The target is a cupin from Alphaproteobacteria.

Target sequence: MDFENITGVAKMAKTIDIEGEVSQMKFLEGRNRFSDTTGVFARLGEYRGDSMISAGGFSGTSQWERHPNGDEIVQIIKGSTKVILLTEDGPEEHNLNAGMFIIVPQNTWHQFNAPDGVTLMTTTPQPTEHIEEEFPPEEK

Starting nanobody, numbered sequentially along the chain: QVQLVESGGALVQPGGSLRLSCAASGFKGKLLYVRWYRQAPGKEREWVAGMHVILGETSYEDSVKGRFTISRDDARNTVYLQMNSLKPEDTAVYYCNVVQRREYWGQGTQVTVSS

Modelled complex:
């Protein structure tokens, strides 16, 4: 779906069927830091001109990622996941299941682990930095 | 502050066993990864075994699979490497490596396997 508005026209509100959109995407089983996520996440809309609302499902463990331009909302639609935030004092674990969300602070490396599978929706300030390496580089 | 103290290195005959320990102290909060490396004379330091502390996942270099076991005692914040069926090619200085936000290295403990 194209996120750009027609020049000079105010945005119109649209109702998004999250489950309907996600049902058209691939569910990524056995995700690891090398997995190709092409076709896994539906792009649902733009928020505030700088953020993408996306949703998708997977099992396994994601790459480490962070969002240098703002906080991220991560909402759990179905299933469960651990979210590991890498803080100055080391890793911080958060266990989330359907009906819960977390606000991941700006520029904080985080990783998802969902051995039993998760479907989540994110509101993510662009761009995303992510790495294939086992753990993120030290800051300064 | 932060300290990693390795112990357990010794001279042992081929086929023998050793258990290396790495006592980690001064860390604030949980560790992310614990790993063992080794460096034989004239060679580059090489990864031997690792554990994702949060997830409990372990991995091993091919030449040590089935002979070496990495483990951790959460209460004592101590990392172990159980080495069985030792071979002369296992002779090296063994280093503990810990990741929290950054990497930390121990000073190493000498393992010598000689007939």
């Amino acid at each position: 779906m194209d996120f750009e508005n027609i020049t000079g026209v105010a945005k119109m509100a649209k109702t998004i069927d999250i489950e309907g959109e996600v049902s058209q995407m691939k569910f990524l089983e056995g995700r690891n830091r090398f997995s190709d996520t092409t076709g896994v996440f539906a792009r649902l809309g733009e928020y505030r001109g700088d953020s993408m609302i996306s949703a998708g499902g997977f099992s396994g463990t994601s790459q480490w990622e962070r969002h240098p331009n703002g906080d991220e909302i991560v909402q759990i639609i179905k299933g469960s996941t651990k979210v590991i935030l890498l803080t100055e004092d080391g890793p911080e674990e958060h266990n989330l299941n359907a009906g819960m969300f977390i606000i991941v602070p700006q520029n904080t490396w985080h990783q998802f682990n969902a051995p039993d599978g998760v479907t989540l929706m994110t509101t993510t300030p662009q761009p995303t930095e992510h790495i294939e390496e086992e753990f993120p580089p030290e800051e300064k | 502050q932060v300290q990693l103290v390795e112990s357990g290195g010794a001279l042992v005959q081929p086929g023998g066993s050793l258990r290396l320990s790495c006592a980690a102290s001064g860390f604030k909060g949980k560790l992310l990864y614990v790993r063992w490396y080794r460096q034989a004379p004239g060679k580059e330091r090489e990864w031997v075994a690792g554990m994702h502390v949060i997830l409990g996942e372990t991995s091993y270099e091919d030449s040590v699979k089935g002979r070496f076991t990495i483990s951790r005692d959460d209460a004592r914040n101590t990392v172990y490497l159980q080495m069985n069926s030792l071979k002369p090619e296992d002779t090296a200085v063994y280093y503990c490596n810990v990741v929290q936000r950054r990497e930390y290295w121990g000073q190493g403990t000498q393992v010598t396997v000689s007939s």

All structures and binding effects described here are computed rather than measured.

Scoring of L55I against the target places it above the starting design in predicted binding. In CDR2, leucine lies against target K82, I84 and N113, whereas isoleucine meets T61 and N113. Hydrogen bonds also appear from binder Y33 to target W64 and from binder E57 to target T61, so the β-branched side chain may help by reseating the loop. This variant becomes the template, the best design so far, on which further substitutions are made.

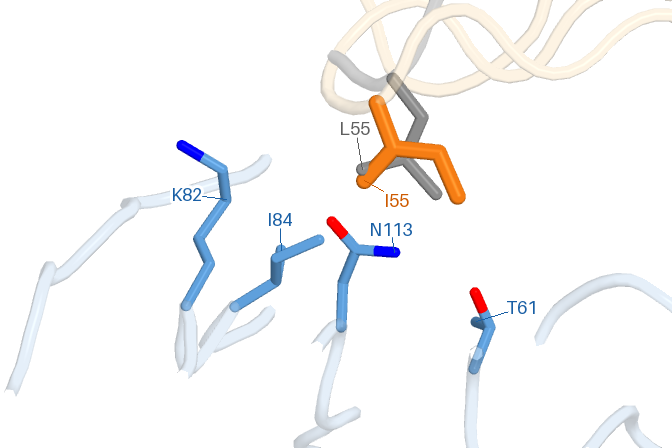
L55I with target T61, K82, I84 and N113, showing the old side chain in gray, the new one in orange and target residues in blue. Here and below, any dashes link polar atoms that lie close in one sampled model; only those that persist from model to model count as bonds in the text.

The next variant, E57I+Q100H, hurts predicted binding. Isoleucine cannot replace the hydrogen bond from binder E57 to target T61 and only grazes that residue. In CDR3, H100 stays against target G90 and trades packing on D89 for a hydrogen bond to its backbone. Either substitution could be responsible, and neither is kept.

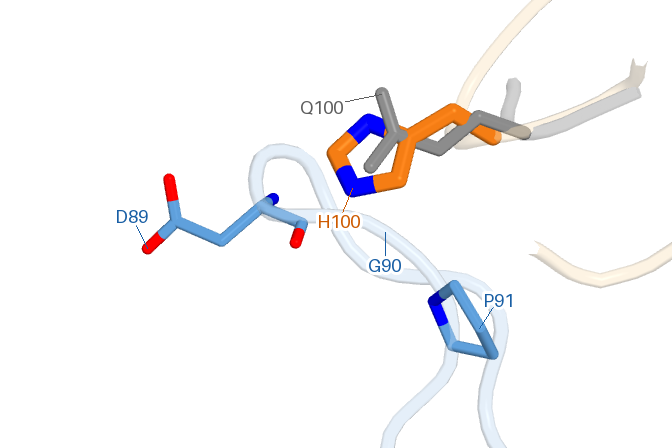
Q100H beside target D89, G90 and P91.

Grafting L32E onto the template greatly loosens its modelled grip on the target. L32 in CDR1 rests against target W64 and P91, while the variant cannot be placed reliably on the target. Burying a carboxylate against these largely nonpolar rings is probably costly. L32 is retained.

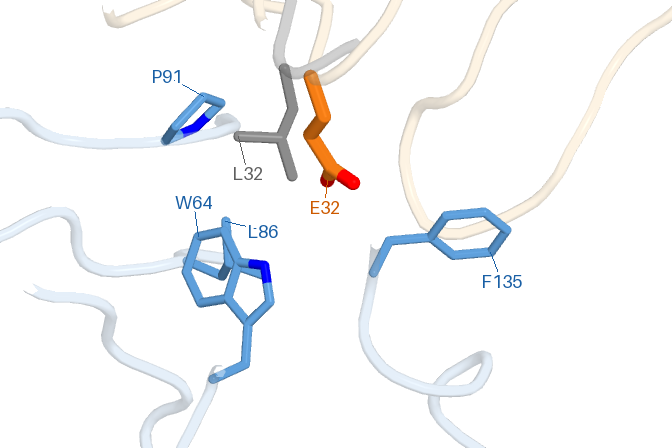
L32E with target W64, L86, P91 and F135.

Once R35P is made, the computed interaction with the target is undermined. Arginine forms a salt bridge with target E134 and leans on F135, whereas proline makes no lasting contact. The salt bridge from binder R102 to target E138 also disappears, and new contacts, such as binder R101 against target E88, do not compensate. Proline may disturb the backbone as well as removing a charge. The template is unchanged.

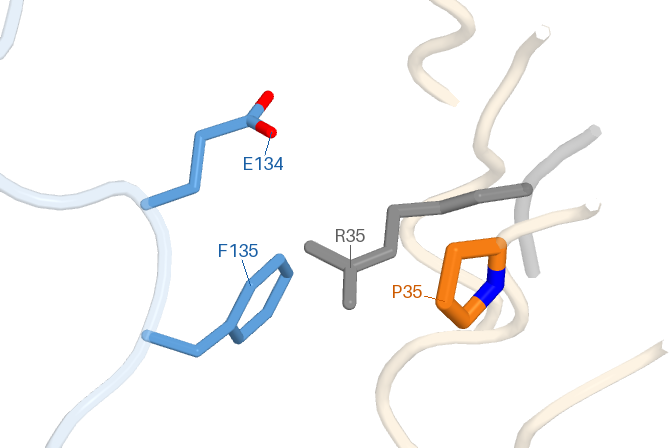
R35P near target E134 and F135.

Scoring L31H+E103Q suggests better predicted binding. Binder position 31 only brushes target P91 with either side chain. Q103 in CDR3 keeps the contact with target F135 and adds a hydrogen bond from its own backbone to E138, while binder R101 reaches target E88. Removing a negative charge beside this acidic loop is a plausible benefit, although the substitutions are not tested separately. The gain comes despite binder Y33 losing its hydrogen bond to target W64 and binder R35 its salt bridge to target E134. Both substitutions enter the template.

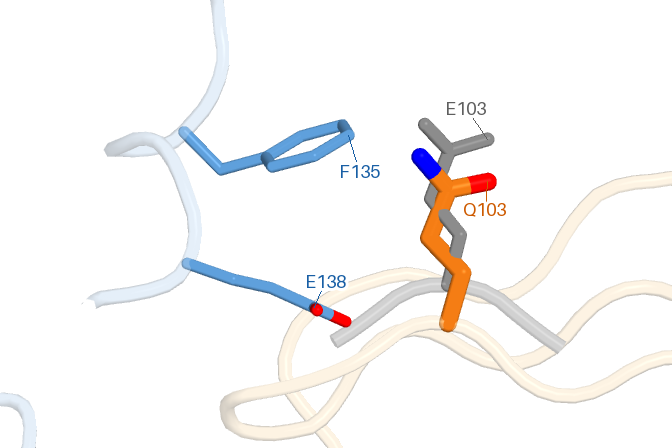
E103Q with target F135 and E138.

As a result of V99I, predicted affinity is neither appreciably gained nor lost. Both side chains sit against target F135, and the extra carbon finds no new partner. The template keeps V99.

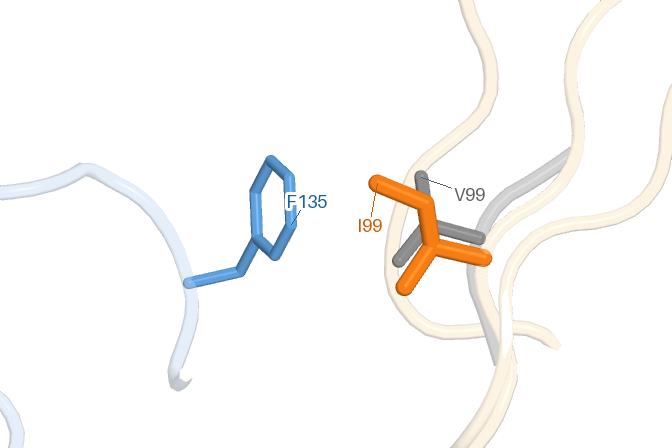
V99I beside target F135.

Scoring of Y33L places it above the template in predicted binding. Leucine gives up tyrosine's hydrogen bond to the backbone of target E134 but still lies against E134 and F135. Binder R35 leaves target F135 and regains its salt bridge with E134, and binder R101 gains a hydrogen bond to the backbone of target P136. The smaller hydrophobic side chain may let these neighbors settle against the loop. Y33L is carried forward.

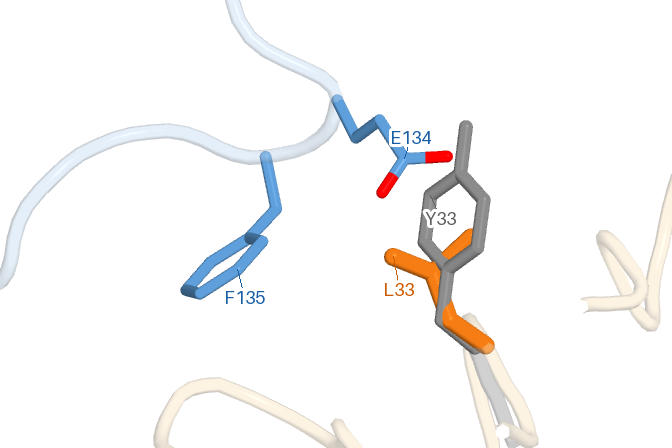
Y33L with target E134 and F135.

The pair L32N+I54V hurts predicted binding severely. V54 in CDR2 preserves isoleucine's contacts with target K82, I84, P91 and E93. N32 keeps target P91 but exchanges W64 for F135, and binder R101 loses its bond to the target P136 backbone. The departure from W64 is the likelier cause, though this variant does not isolate it. Neither substitution is adopted.

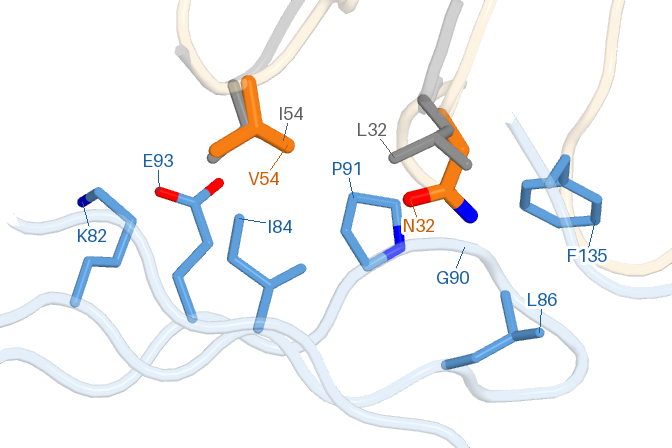
L32N+I54V among target K82, I84, P91, E93 and F135.

Grafting L32V onto the template sharply loosens its computed grip. Like asparagine, valine touches target P91 and F135 but misses W64. Binder K30 also loses contact with target P91, binder I55 with target I84, and binder Q100 its hydrogen bond to the target D89 backbone. Hydrophobicity alone therefore seems insufficient at position 32, where leucine's reach probably matters too. Leucine stays.

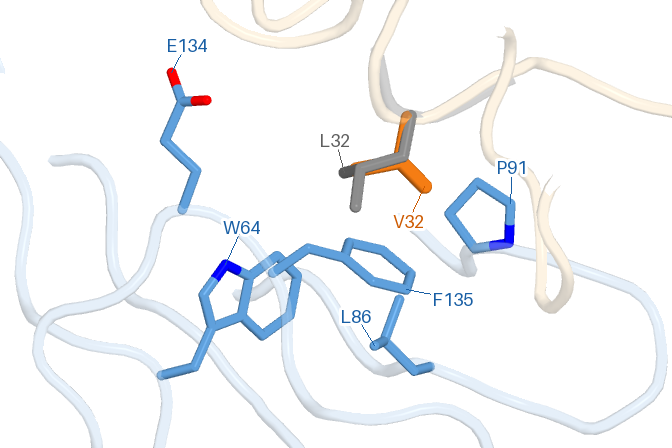
L32V with target W64, L86, P91, E134 and F135.

Once L33R+I55R+R101E is made, the predicted interaction is badly undermined. In the template, L33 contacts target E134 and F135, and I55 contacts target I84 and N113. Binder R101 lies along target L86 and E88 and hydrogen-bonds to the backbone of P136 and P137. The variant yields no dependable bound structure, so blame cannot be assigned. Glutamate cannot donate those bonds and may be repelled by the acidic surroundings, while the new arginines put charge where aliphatic side chains fit. The variant is discarded.

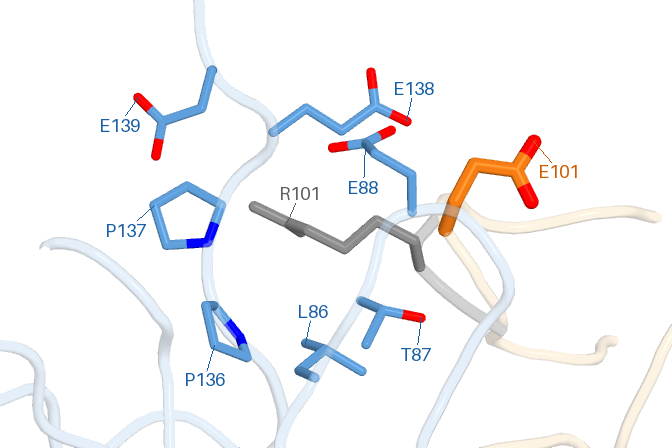
R101E laid onto the template's pose, with target L86, E88, P136, P137, E138 and E139.

Scoring K30H+I54K suggests far poorer predicted binding. Binder K30 normally rests on target P91 and forms a salt bridge with E93, and binder I54 covers target K82, I84, P91 and E93. The variant's placement is too uncertain to assign contacts. A mostly neutral histidine would be expected to weaken the salt bridge, and lysine at 54 would bring positive charge close to target K82. Neither is kept.

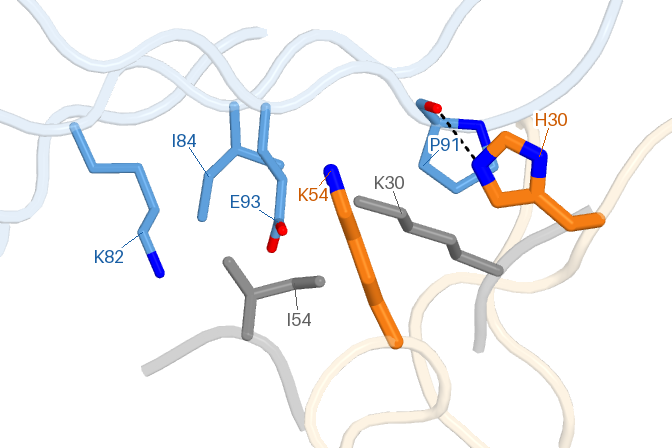
K30H+I54K with target K82, I84, P91 and E93.

As a result of H31Y+L33N+V99L, much predicted affinity is lost. Binder Y31 remains at the fringe of target P91 and binder L99 still meets target F135, but N33 keeps only F135 and lets go of E134. The salt bridge from binder R35 to target E134 also goes, as do the packing of binder Q100 against target D89 and the bond from binder R101 to target P136. This points toward L33N without excluding the other substitutions. The template stands.

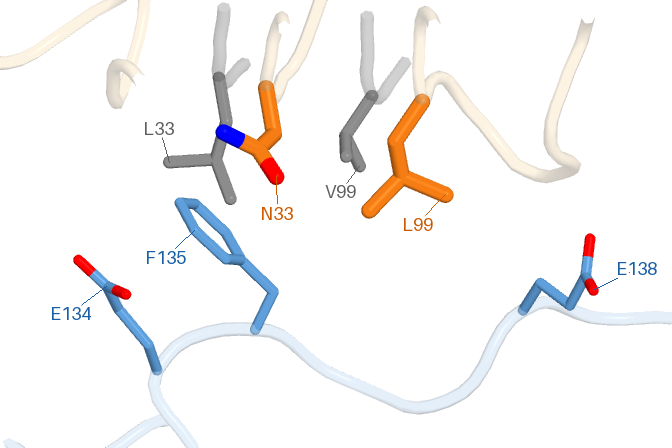
L33N+V99L near target E134, F135 and E138.

Scoring of H31F+H52N+S59N places it above the template in predicted binding. F31 hardly reaches target P91, N52 gives up histidine's hydrogen bond to target Q111, and position 59 has no persistent contact before or after. Binder I54 exchanges packing against target K82 for a hydrogen bond made through its own backbone. These contacts do not clearly explain the gain. All three substitutions join the template.

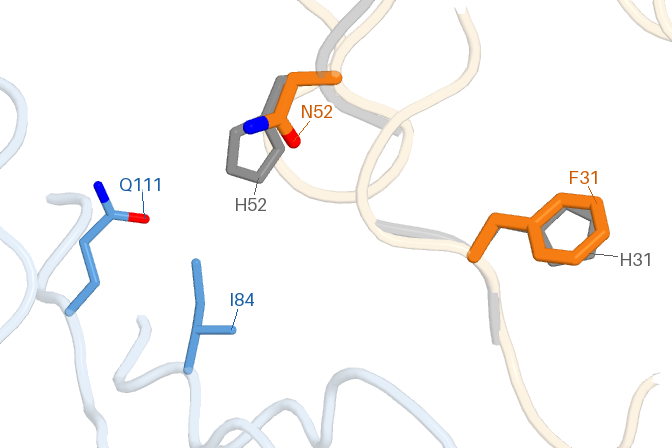
H31F+H52N with target I84 and Q111.

The combination K30R+I55F+R102K hurts modelled binding. R30 reproduces lysine's contacts with target P91 and E93. F55 extends from target N113 onto T61 and I84, while K102 stays against target E138 but loses arginine's salt bridge with E88. That loss or the bulk of phenylalanine could account for the decline, and the added packing does not prevent it. The template is retained.

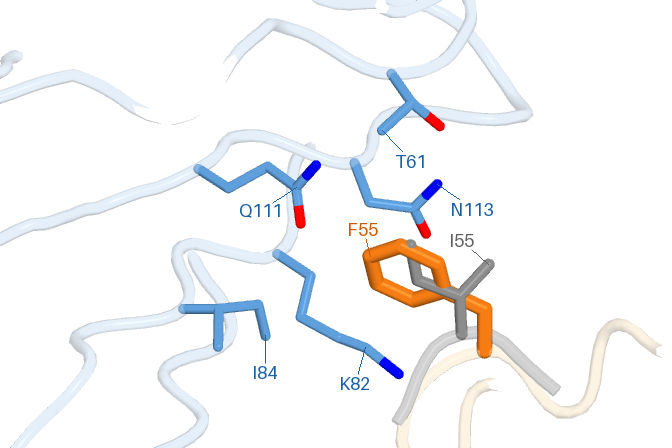
I55F among target T61, K82, I84, Q111 and N113.

Grafting I54K alone onto the template greatly loosens its predicted grip. Isoleucine lies against target I84, P91 and E93, with its backbone bonded to K82, whereas the lysine variant finds no convincing binding arrangement. I54K is thus damaging without K30H, probably because it puts a charge on a largely nonpolar patch beside target K82. I54 is kept.

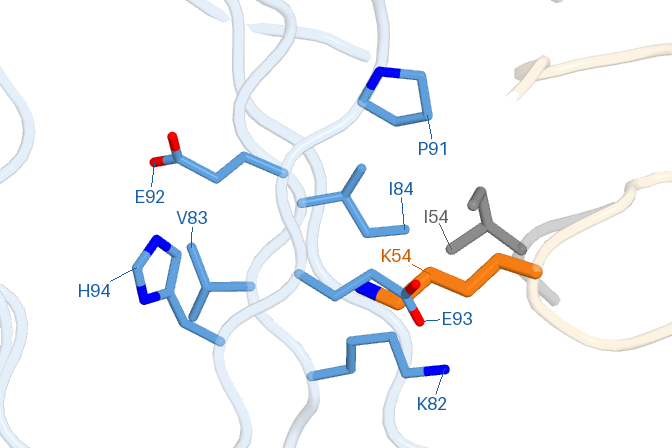
I54K laid onto the template's pose, with target K82, I84, P91 and E93.

Once L33A is made, the computed interaction is strongly undermined. Alanine touches target F135 but no longer reaches E134. As in the variant containing L33N, binder R35 loses its salt bridge, binder Q100 its packing against target D89, and binder R101 its bond to target P136. Leucine appears to supply enough nonpolar bulk to support these surrounding contacts, and it stays in the template.

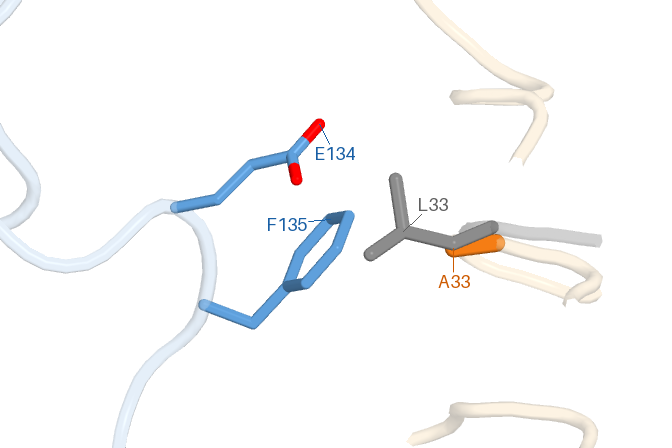
L33A with target E134 and F135.

The best design overall carries L31F+Y33L+H52N+L55I+S59N+E103Q. It is predicted to bind far better than the starting nanobody, and its interface is modelled with confidence.

Final sequence: QVQLVESGGALVQPGGSLRLSCAASGFKGKFLLVRWYRQAPGKEREWVAGMNVIIGETNYEDSVKGRFTISRDDARNTVYLQMNSLKPEDTAVYYCNVVQRRQYWGQGTQVTVSS

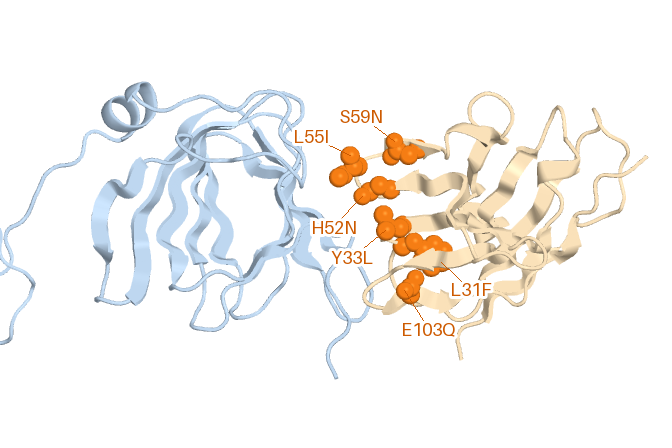
The final complex, with the target in pale blue, the binder in pale orange and side chains that differ from the start as orange spheres.

The predictions favor a binder with well-sized aliphatic side chains at positions 32, 33 and 54. L32 spans target W64 and P91, and I54 covers target I84, P91 and E93. Against target E134 and F135, leucine at 33 does better than either tyrosine or alanine. Isoleucine is preferred to leucine at 55, beside target N113, while valine and isoleucine serve about equally at 99.

Around this core, the favored design meets the target's acidic residues with positive or neutral polar groups. Binder K30, R35, R101 and R102 form salt bridges with target E93, E134, E139 and E88, respectively, and binder Q100 and Q103 add hydrogen bonds. Binder positions 31, 52 and 59 make little direct contact, and their individual roles remain unresolved. The predictions argue against a negative charge or shorter side chain at 32, a very small residue at 33, proline at 35 and lysine at 54. More tentatively, because the evidence comes from combined substitutions, they also disfavor replacing binder E57, R101 or R102.